User: What is the target, and where does the binder sit?

The target sequence is: MLKTIKIDGKAVDFKITASFPIRFENQFNYDILQALLPTVAEVFEGVQNATTKEDEVTAVLNNLMSLKLTDIQKLVWVFAQTADKDIPEIVDWYDSFEEFPMFDVLKELVPCVISSLITKKKLQTITKKKES

The starting binder is: NKDRILLAAFFLVIRGFLLFMEAIFNGDDDEEDEEIIEEIEDVLEKLEDLLESVDDDDEFTEFLKQSIRVVRTAIRIVRSR

Predicted structure:
């Protein structure tokens, strides 16, 4: 899946393929899926400790703020490098932007990641939702 | 593949969080809030679909149930503003 996002006035291409965990591991020498599991566990623990519904949302926000941003930065760079193998090394690439709006970039990329992970073979579940 | 399901659930929670933050920043427009609520409800439905795909005895079931509860709470907060 190819996605183009305007960042810092520039059209930046991103490509998300089923191979992204392998591409990540080739670049950074660890499994991004396994690296993200501890972050998921921290979100889980934070929600379990909440005593009110508002505390639950606060717990999610607090644990998302403790995300290892470098894991996310590396993943986003892998998507950019998959689209264009000639982009600079990760630090130089991020430094080439005056402002990198990670929040806005993630808002556009995260649905693409979800689509690559969830197959369309769940049409029966969608039909069940409509009937109930 | 349980690792795929867990990662999908994690990114669904992230999407719900991003939509929630958008509602907070745009908080003076009821019509936009309803559109964002519909998108958060789509996140919720996908989380519920993932929960159906795992056995009830799976250790990931509790994470999925808590993710669903968190996303429901986010919807309630946006609606109550």
């Amino acid at each position: 899946m190819l996605k183009t996002i305007k960042i810092d006035g520039k059209a930046v291409d991103f490509k998300i393929t089923a191979s992204f965990p392998i591409r990540f591991e080739n670049q950074f020498n660890y499994d991004i899926l396994q690296a993200l599991l501890p972050t998921v566990a921290e979100v889980f623990e934070g929600v379990q400790n909440a005593t009110t519904k508002e505390d639950e949302v606060t717990a999610v926000l607090n644990n998302l703020m403790s995300l290892k941003l470098t894991d996310i930065q590396k993943l986003v760079w892998v998507f950019a490098q998959t689209a264009d193998k000639d982009i600079p090394e990760i630090v130089d690439w991020y430094d080439s932007f005056e402002e990198f709006p990670m929040f806005d970039v993630l808002k556009e990329l995260v649905p693409c990641v979800i689509s690559s992970l969830i197959t369309k073979k769940k049409l029966q579940t969608i039909t069940k939702k409509k009937e109930s | 593949n349980k690792d795929r399901i867990l990662l999908a659930a994690f990114f669904l929670v992230i999407r719900g969080f991003l939509l929630f933050m958008e509602a907070i920043f745009n908080g003076d427009d009821d019509e936009e809030d309803e559109e964002i609520i519909e998108e958060i409800e789509d996140v919720l439905e996908k989380l519920e679909d993932l929960l159906e795909s795992v056995d009830d005895d799976d250790e990931f079931t509790e994470f999925l149930k808590q993710s669903i509860r968190v996303v429901r709470t986010a919807i309630r907060i946006v609606r109550s503003r």

Expert: The target is a tail assembly chaperone protein, or possibly one domain of it. The site is largely helical and hydrophobic, including target L33, V40, F44, V60, L64, F103, I114 and L117. The 81-residue minibinder meets it with its first and third helices. All structures and binding outcomes here are computed, not measured.

User: What is the expected outcome of F10L in the binder?

Expert: Probably improved binding, so this variant becomes the parent sequence. In helix 1, leucine keeps target V40 and trades T39 for L36. The pose shifts, and binder F11 reaches target F20, suggesting that the smaller side chain lets the helix settle differently.

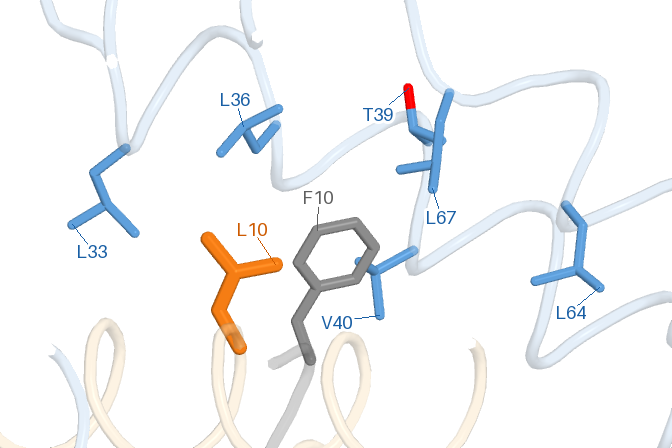
F10L near target L36, T39 and V40, with the old side chain gray, the new one orange and target residues blue. Here and below, any dashes link polar atoms that lie close in one sampled model; the text goes by what most predictions agree on, which may be fewer bonds.

User: Following R15Y and F17M, how does the binder compare with the parent sequence?

Expert: It is predicted to bind better, and both changes are kept. Tyrosine retains target P111 and I114 and adds K107 and V110, while methionine keeps L64 and exchanges V43 for V60 and N63. An aromatic ring may suit that mostly nonpolar patch better than arginine, but neither change is tested alone.

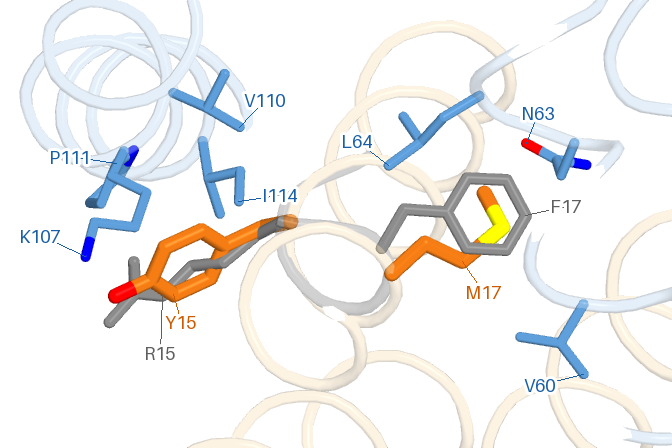
R15Y and F17M with target V60, N63, L64, K107, V110, P111 and I114.

User: Do E22D and S53E hurt or help?

Expert: Neither, by prediction, so the parent sequence stays. The shorter aspartate preserves the salt bridge to target K107 and the contact with F103. Position 53, in helix 2, only grazes the target either way.

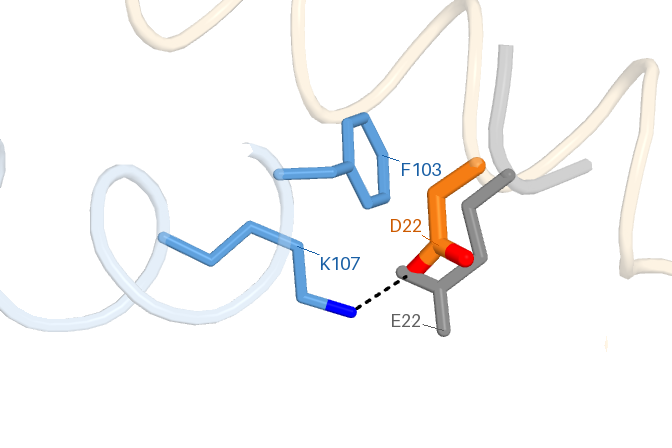
E22D beside target F103 and K107.

User: What is expected from N1M, R4A and I14V?

Expert: Probably much weaker binding. Position 1 makes no lasting contact, and alanine 4 rests on target L117, which arginine only brushed. Valine 14 meets target L36 instead of L67, while binder Y15 loses P111 and I114. Shortening residue 14 may unsettle the packing, though the changes cannot be separated.

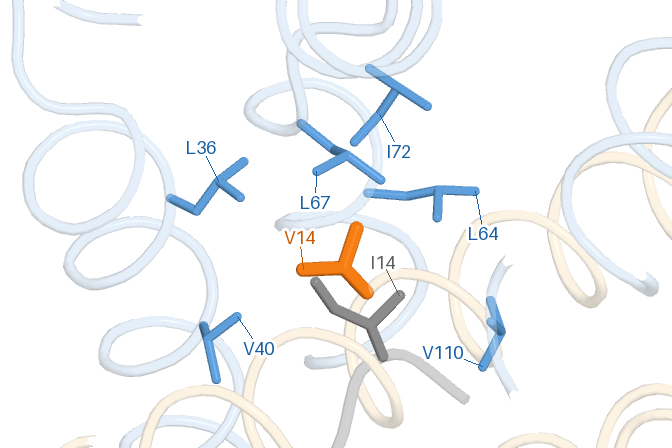
I14V among target L36, L64 and L67.

User: How does the L7F variant compare?

Expert: It is predicted to bind far worse. Phenylalanine keeps leucine's partners, target L33 and L117, and adds target F20, P21 and I32. Those extra contacts do not explain the drop, though the ring may be too bulky here.

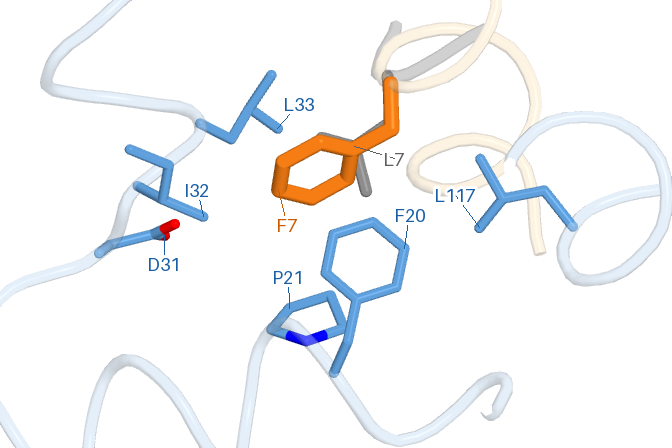
L7F among target F20, P21, I32, L33 and L117.

User: Does L12R hurt or help?

Expert: It hurts predicted binding. Arginine still lies against target I114, but binder Y15 loses that residue and binder V13 loses V40. A charged group is plausibly a poorer neighbor for I114 than leucine.

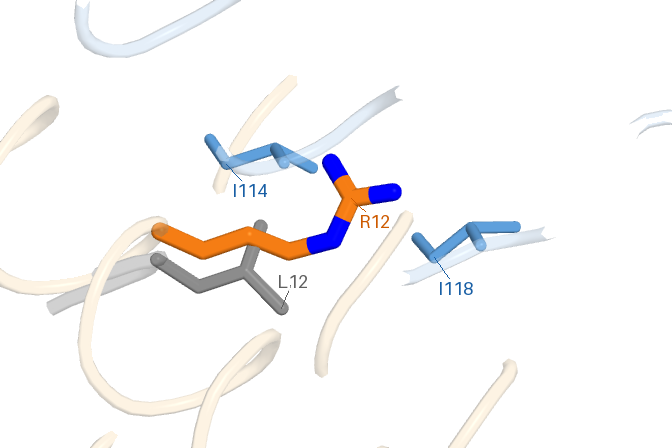
L12R beside target I114 and I118.

User: What should I expect from F11D?

Expert: Probably greatly diminished binding. Phenylalanine fills a hydrophobic pocket formed by target F20, L75, V110 and V113. With aspartate, the binder takes a different pose, and the new residue pairs with target K121. Losing the ring and introducing a charge likely makes the original arrangement unfavorable.

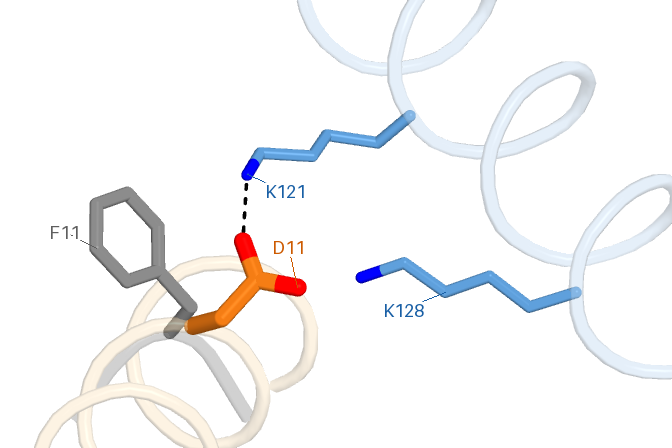
F11D with target K121 and K128, the old binder overlaid on the new pose.

User: Following L18D and F63L, how does the binder compare?

Expert: It is predicted to bind far worse, and no reliable pose emerges. In the parent sequence, L18 contacts target L64, F103, L106 and K107, while F63 in helix 3 covers L37, V40 and F44. Burying an acid could be costly, as could shrinking the ring, and their shares are unknown.

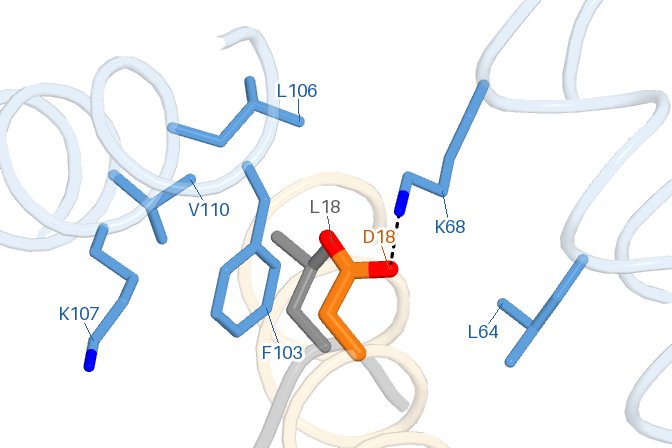
L18D with target L64, F103, L106 and K107.

User: Do A8L, M17L and M21A hurt or help?

Expert: Together they help predicted binding and form the new parent sequence. Leucine 8 extends from target L117 to I114 and I118. Leucine 17 keeps V60, N63 and L64, while alanine 21 gives up L64 but retains F103. Broader hydrophobic coverage at position 8 is a plausible contributor, though it is not isolated.

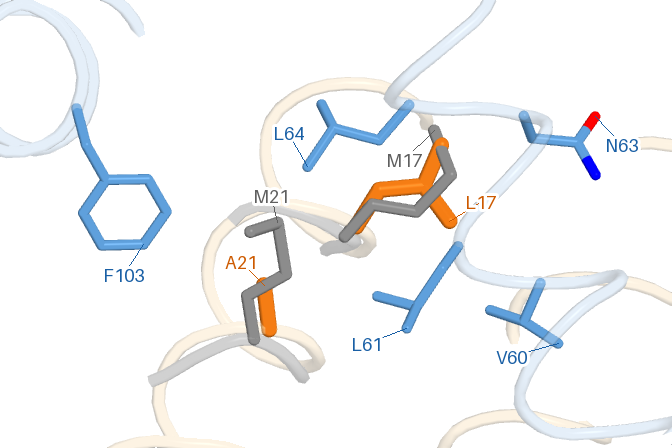
M17L and M21A near target V60, N63, L64 and F103.

User: What is the expected outcome of F20V in the binder?

Expert: Probably diminished binding. The ring spans target V57, V60 and L61, whereas valine touches L64 instead. Binder L18 also loses L64 and K107. Valine seems too small to cover this stretch of helix.

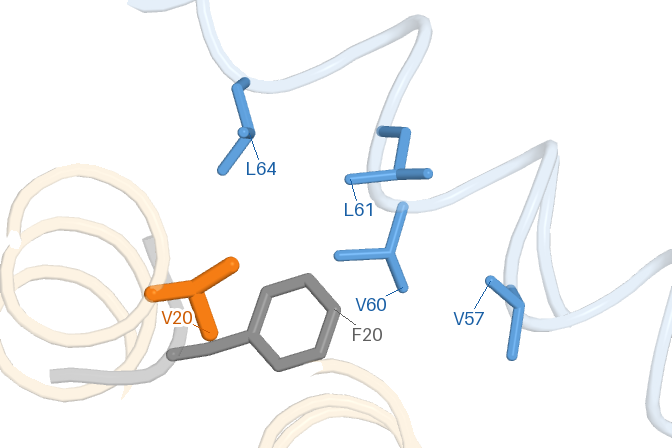
F20V with target V57, V60, L61 and L64.

User: How does a variant with L17Q, Q66H and T73V compare?

Expert: It is predicted to bind worse. Glutamine 17 keeps target N63 but loses V60 and L64. Histidine 66 stays on F44, and valine 73 keeps V47 while trading V60 for E56. A polar group at 17 may suit its hydrophobic surroundings poorly, but the other changes could contribute.

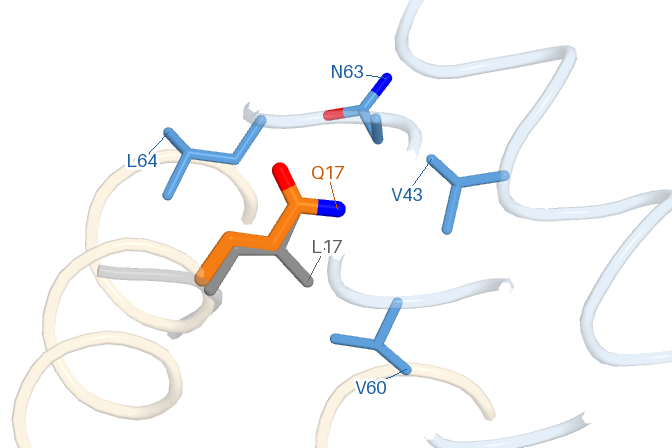
L17Q near target V60, N63 and L64.

User: Does A21S hurt or help?

Expert: Neither, in the prediction, and alanine stays. Both side chains touch target F103, so this position appears to tolerate a small hydroxyl group.

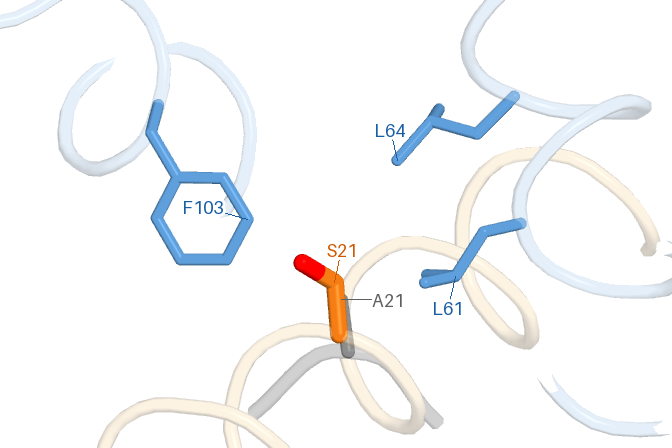
A21S near target L61, L64 and F103.

User: What is expected from L50D and V70I?

Expert: Probably much weaker binding. Isoleucine 70 keeps target F44 but loses valine's contacts with V47 and N63. Leucine 50 has no stable target contact, and aspartate only skims L123. An acid there might disturb the binder's own helix packing, or isoleucine might fit poorly; the contacts cannot decide.

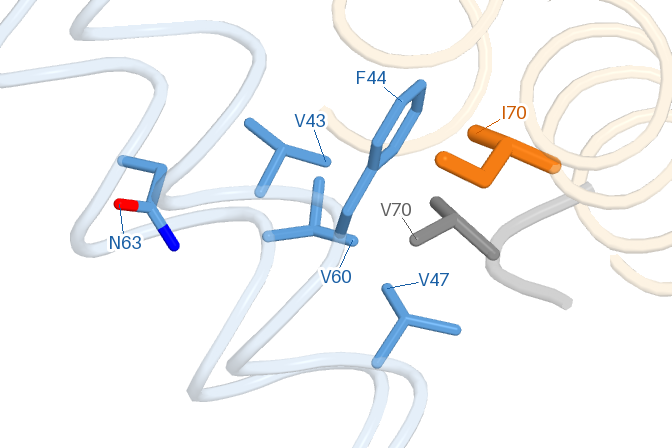
V70I with target F44, V47 and N63.

User: Following R4I, F25M and Q66W, how does the binder compare?

Expert: It is predicted to bind worse. Position 4 goes from grazing target A18 and L117 to lying against K120 and K121. Methionine 25 trades L61 for F103. Tryptophan 66 stays on F44, but nearby binder R69 loses its hydrogen bond to Q48. No single cause stands out.

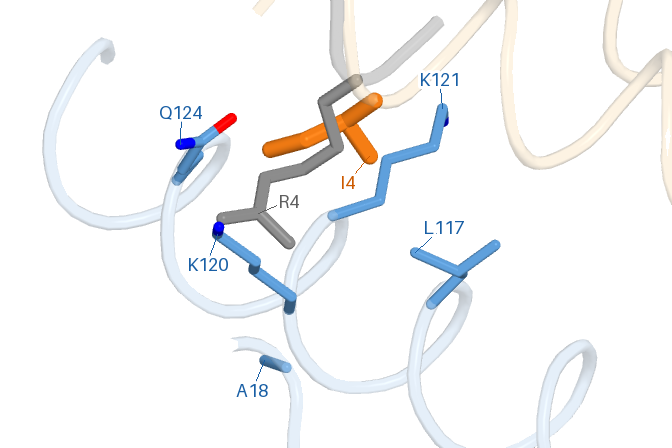
R4I near target A18, L117, K120 and K121.

User: Does F11I hurt or help?

Expert: It hurts predicted binding greatly. Isoleucine retains target V113 but loses the ring's contacts with target F20, L75 and V110. Taken with F11D, this suggests that the pocket needs phenylalanine's size and shape, and that being hydrophobic is not enough.

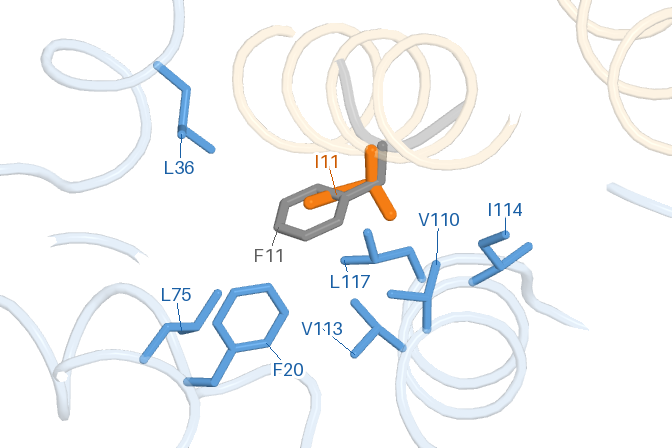
F11I among target F20, L75, V110 and V113.

User: What is the expected outcome of D3R and R69F?

Expert: Probably unchanged binding, so neither is kept from this variant. Position 3 stays on target L33 and gains a salt bridge with D31. Phenylalanine 69 gives up the hydrogen bond to Q48 and lies against F44, V47 and Q48. The effects may cancel, or both may be small.

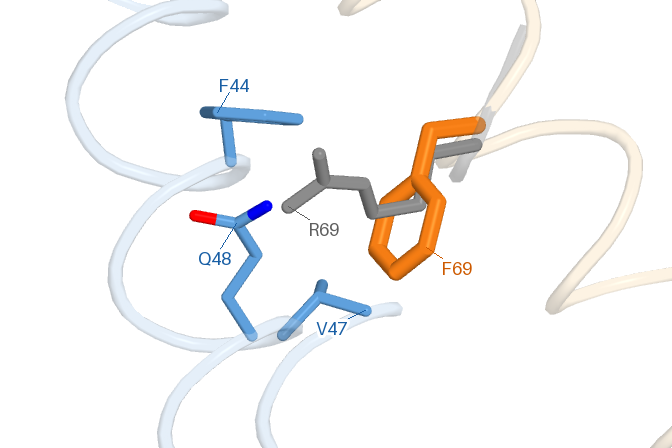
R69F beside target F44, V47 and Q48.

User: How does the binder compare after L8Y, A21V and R69S?

Expert: It is predicted to bind worse. Tyrosine keeps leucine's partners, target I114, L117 and I118, and valine 21 adds L64 to F103. Serine 69 loses Q48 and finds no steady replacement. That loss or the added bulk at 8 and 21 could be responsible.

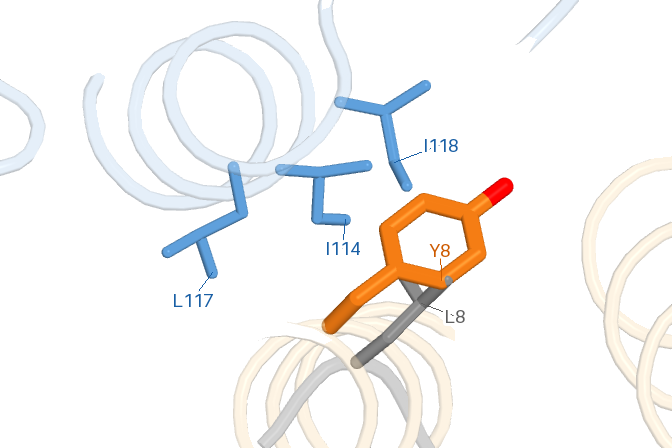
L8Y against target I114, L117 and I118.

User: Do D3R and V13I hurt or help?

Expert: They help predicted binding, and both are kept. Arginine again pairs with target D31, replacing an acid with a complementary charge. Isoleucine rests on V40, which valine scarcely reached, while binder L7 gains P21 and L10 gains L37. Since D3R with R69F made little difference, V13I may matter, but neither is tested alone.

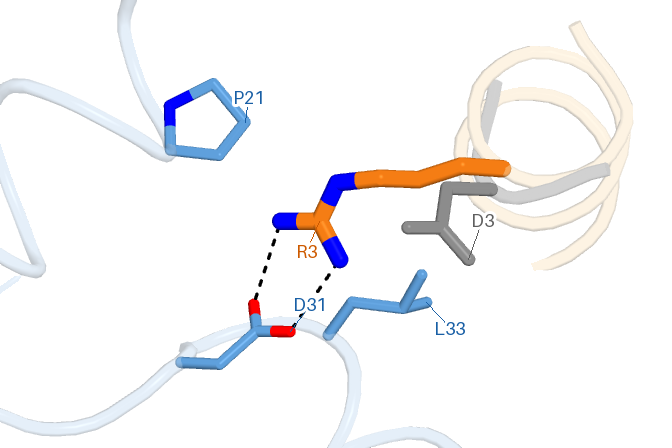
D3R near target P21, D31 and L33.

User: Which design is best overall?

Expert: That variant, which is predicted to bind far better than the start, with a confidently modelled interface. It carries D3R, A8L, F10L, V13I, R15Y, F17L and M21A, all in helix 1.

Its sequence is: NKRRILLLALFLIIYGLLLFAEAIFNGDDDEEDEEIIEEIEDVLEKLEDLLESVDDDDEFTEFLKQSIRVVRTAIRIVRSR

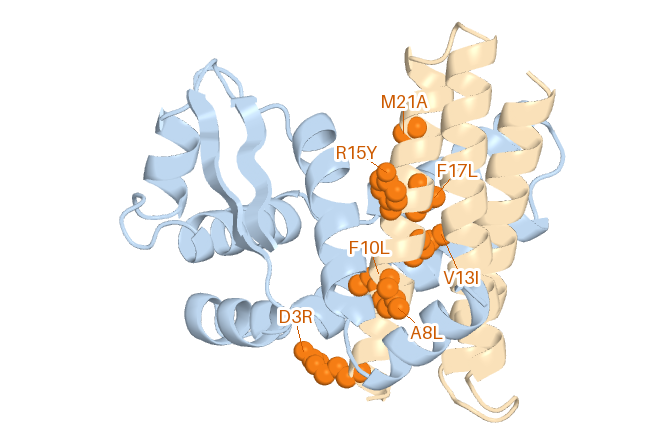
The final complex, with the target pale blue, the binder pale orange and side chains that differ from the start as orange spheres.

User: What does this target want from a binder?

Expert: The predictions favor a closely fitted hydrophobic face on helix 1. Single changes support phenylalanine at binder 11 for the pocket around target L75 and V110, phenylalanine at 20 over target V57 to L61, and leucine at 7, 10 and 12.

With less certainty, because the changes came in groups, they favor binder leucines at 8, 17 and 18, isoleucines at 13 and 14, tyrosine at 15 and a small residue at 21. In helix 3, binder F63 and V70 cover target F44. At the edges, an arginine at binder 3 complements target D31, and an acid at 22 complements target K107.

The predictions argue against charge at binder 11 or 12, smaller side chains at 11 or 20, and phenylalanine at 7, where touching more of the target accompanies much weaker modelled binding.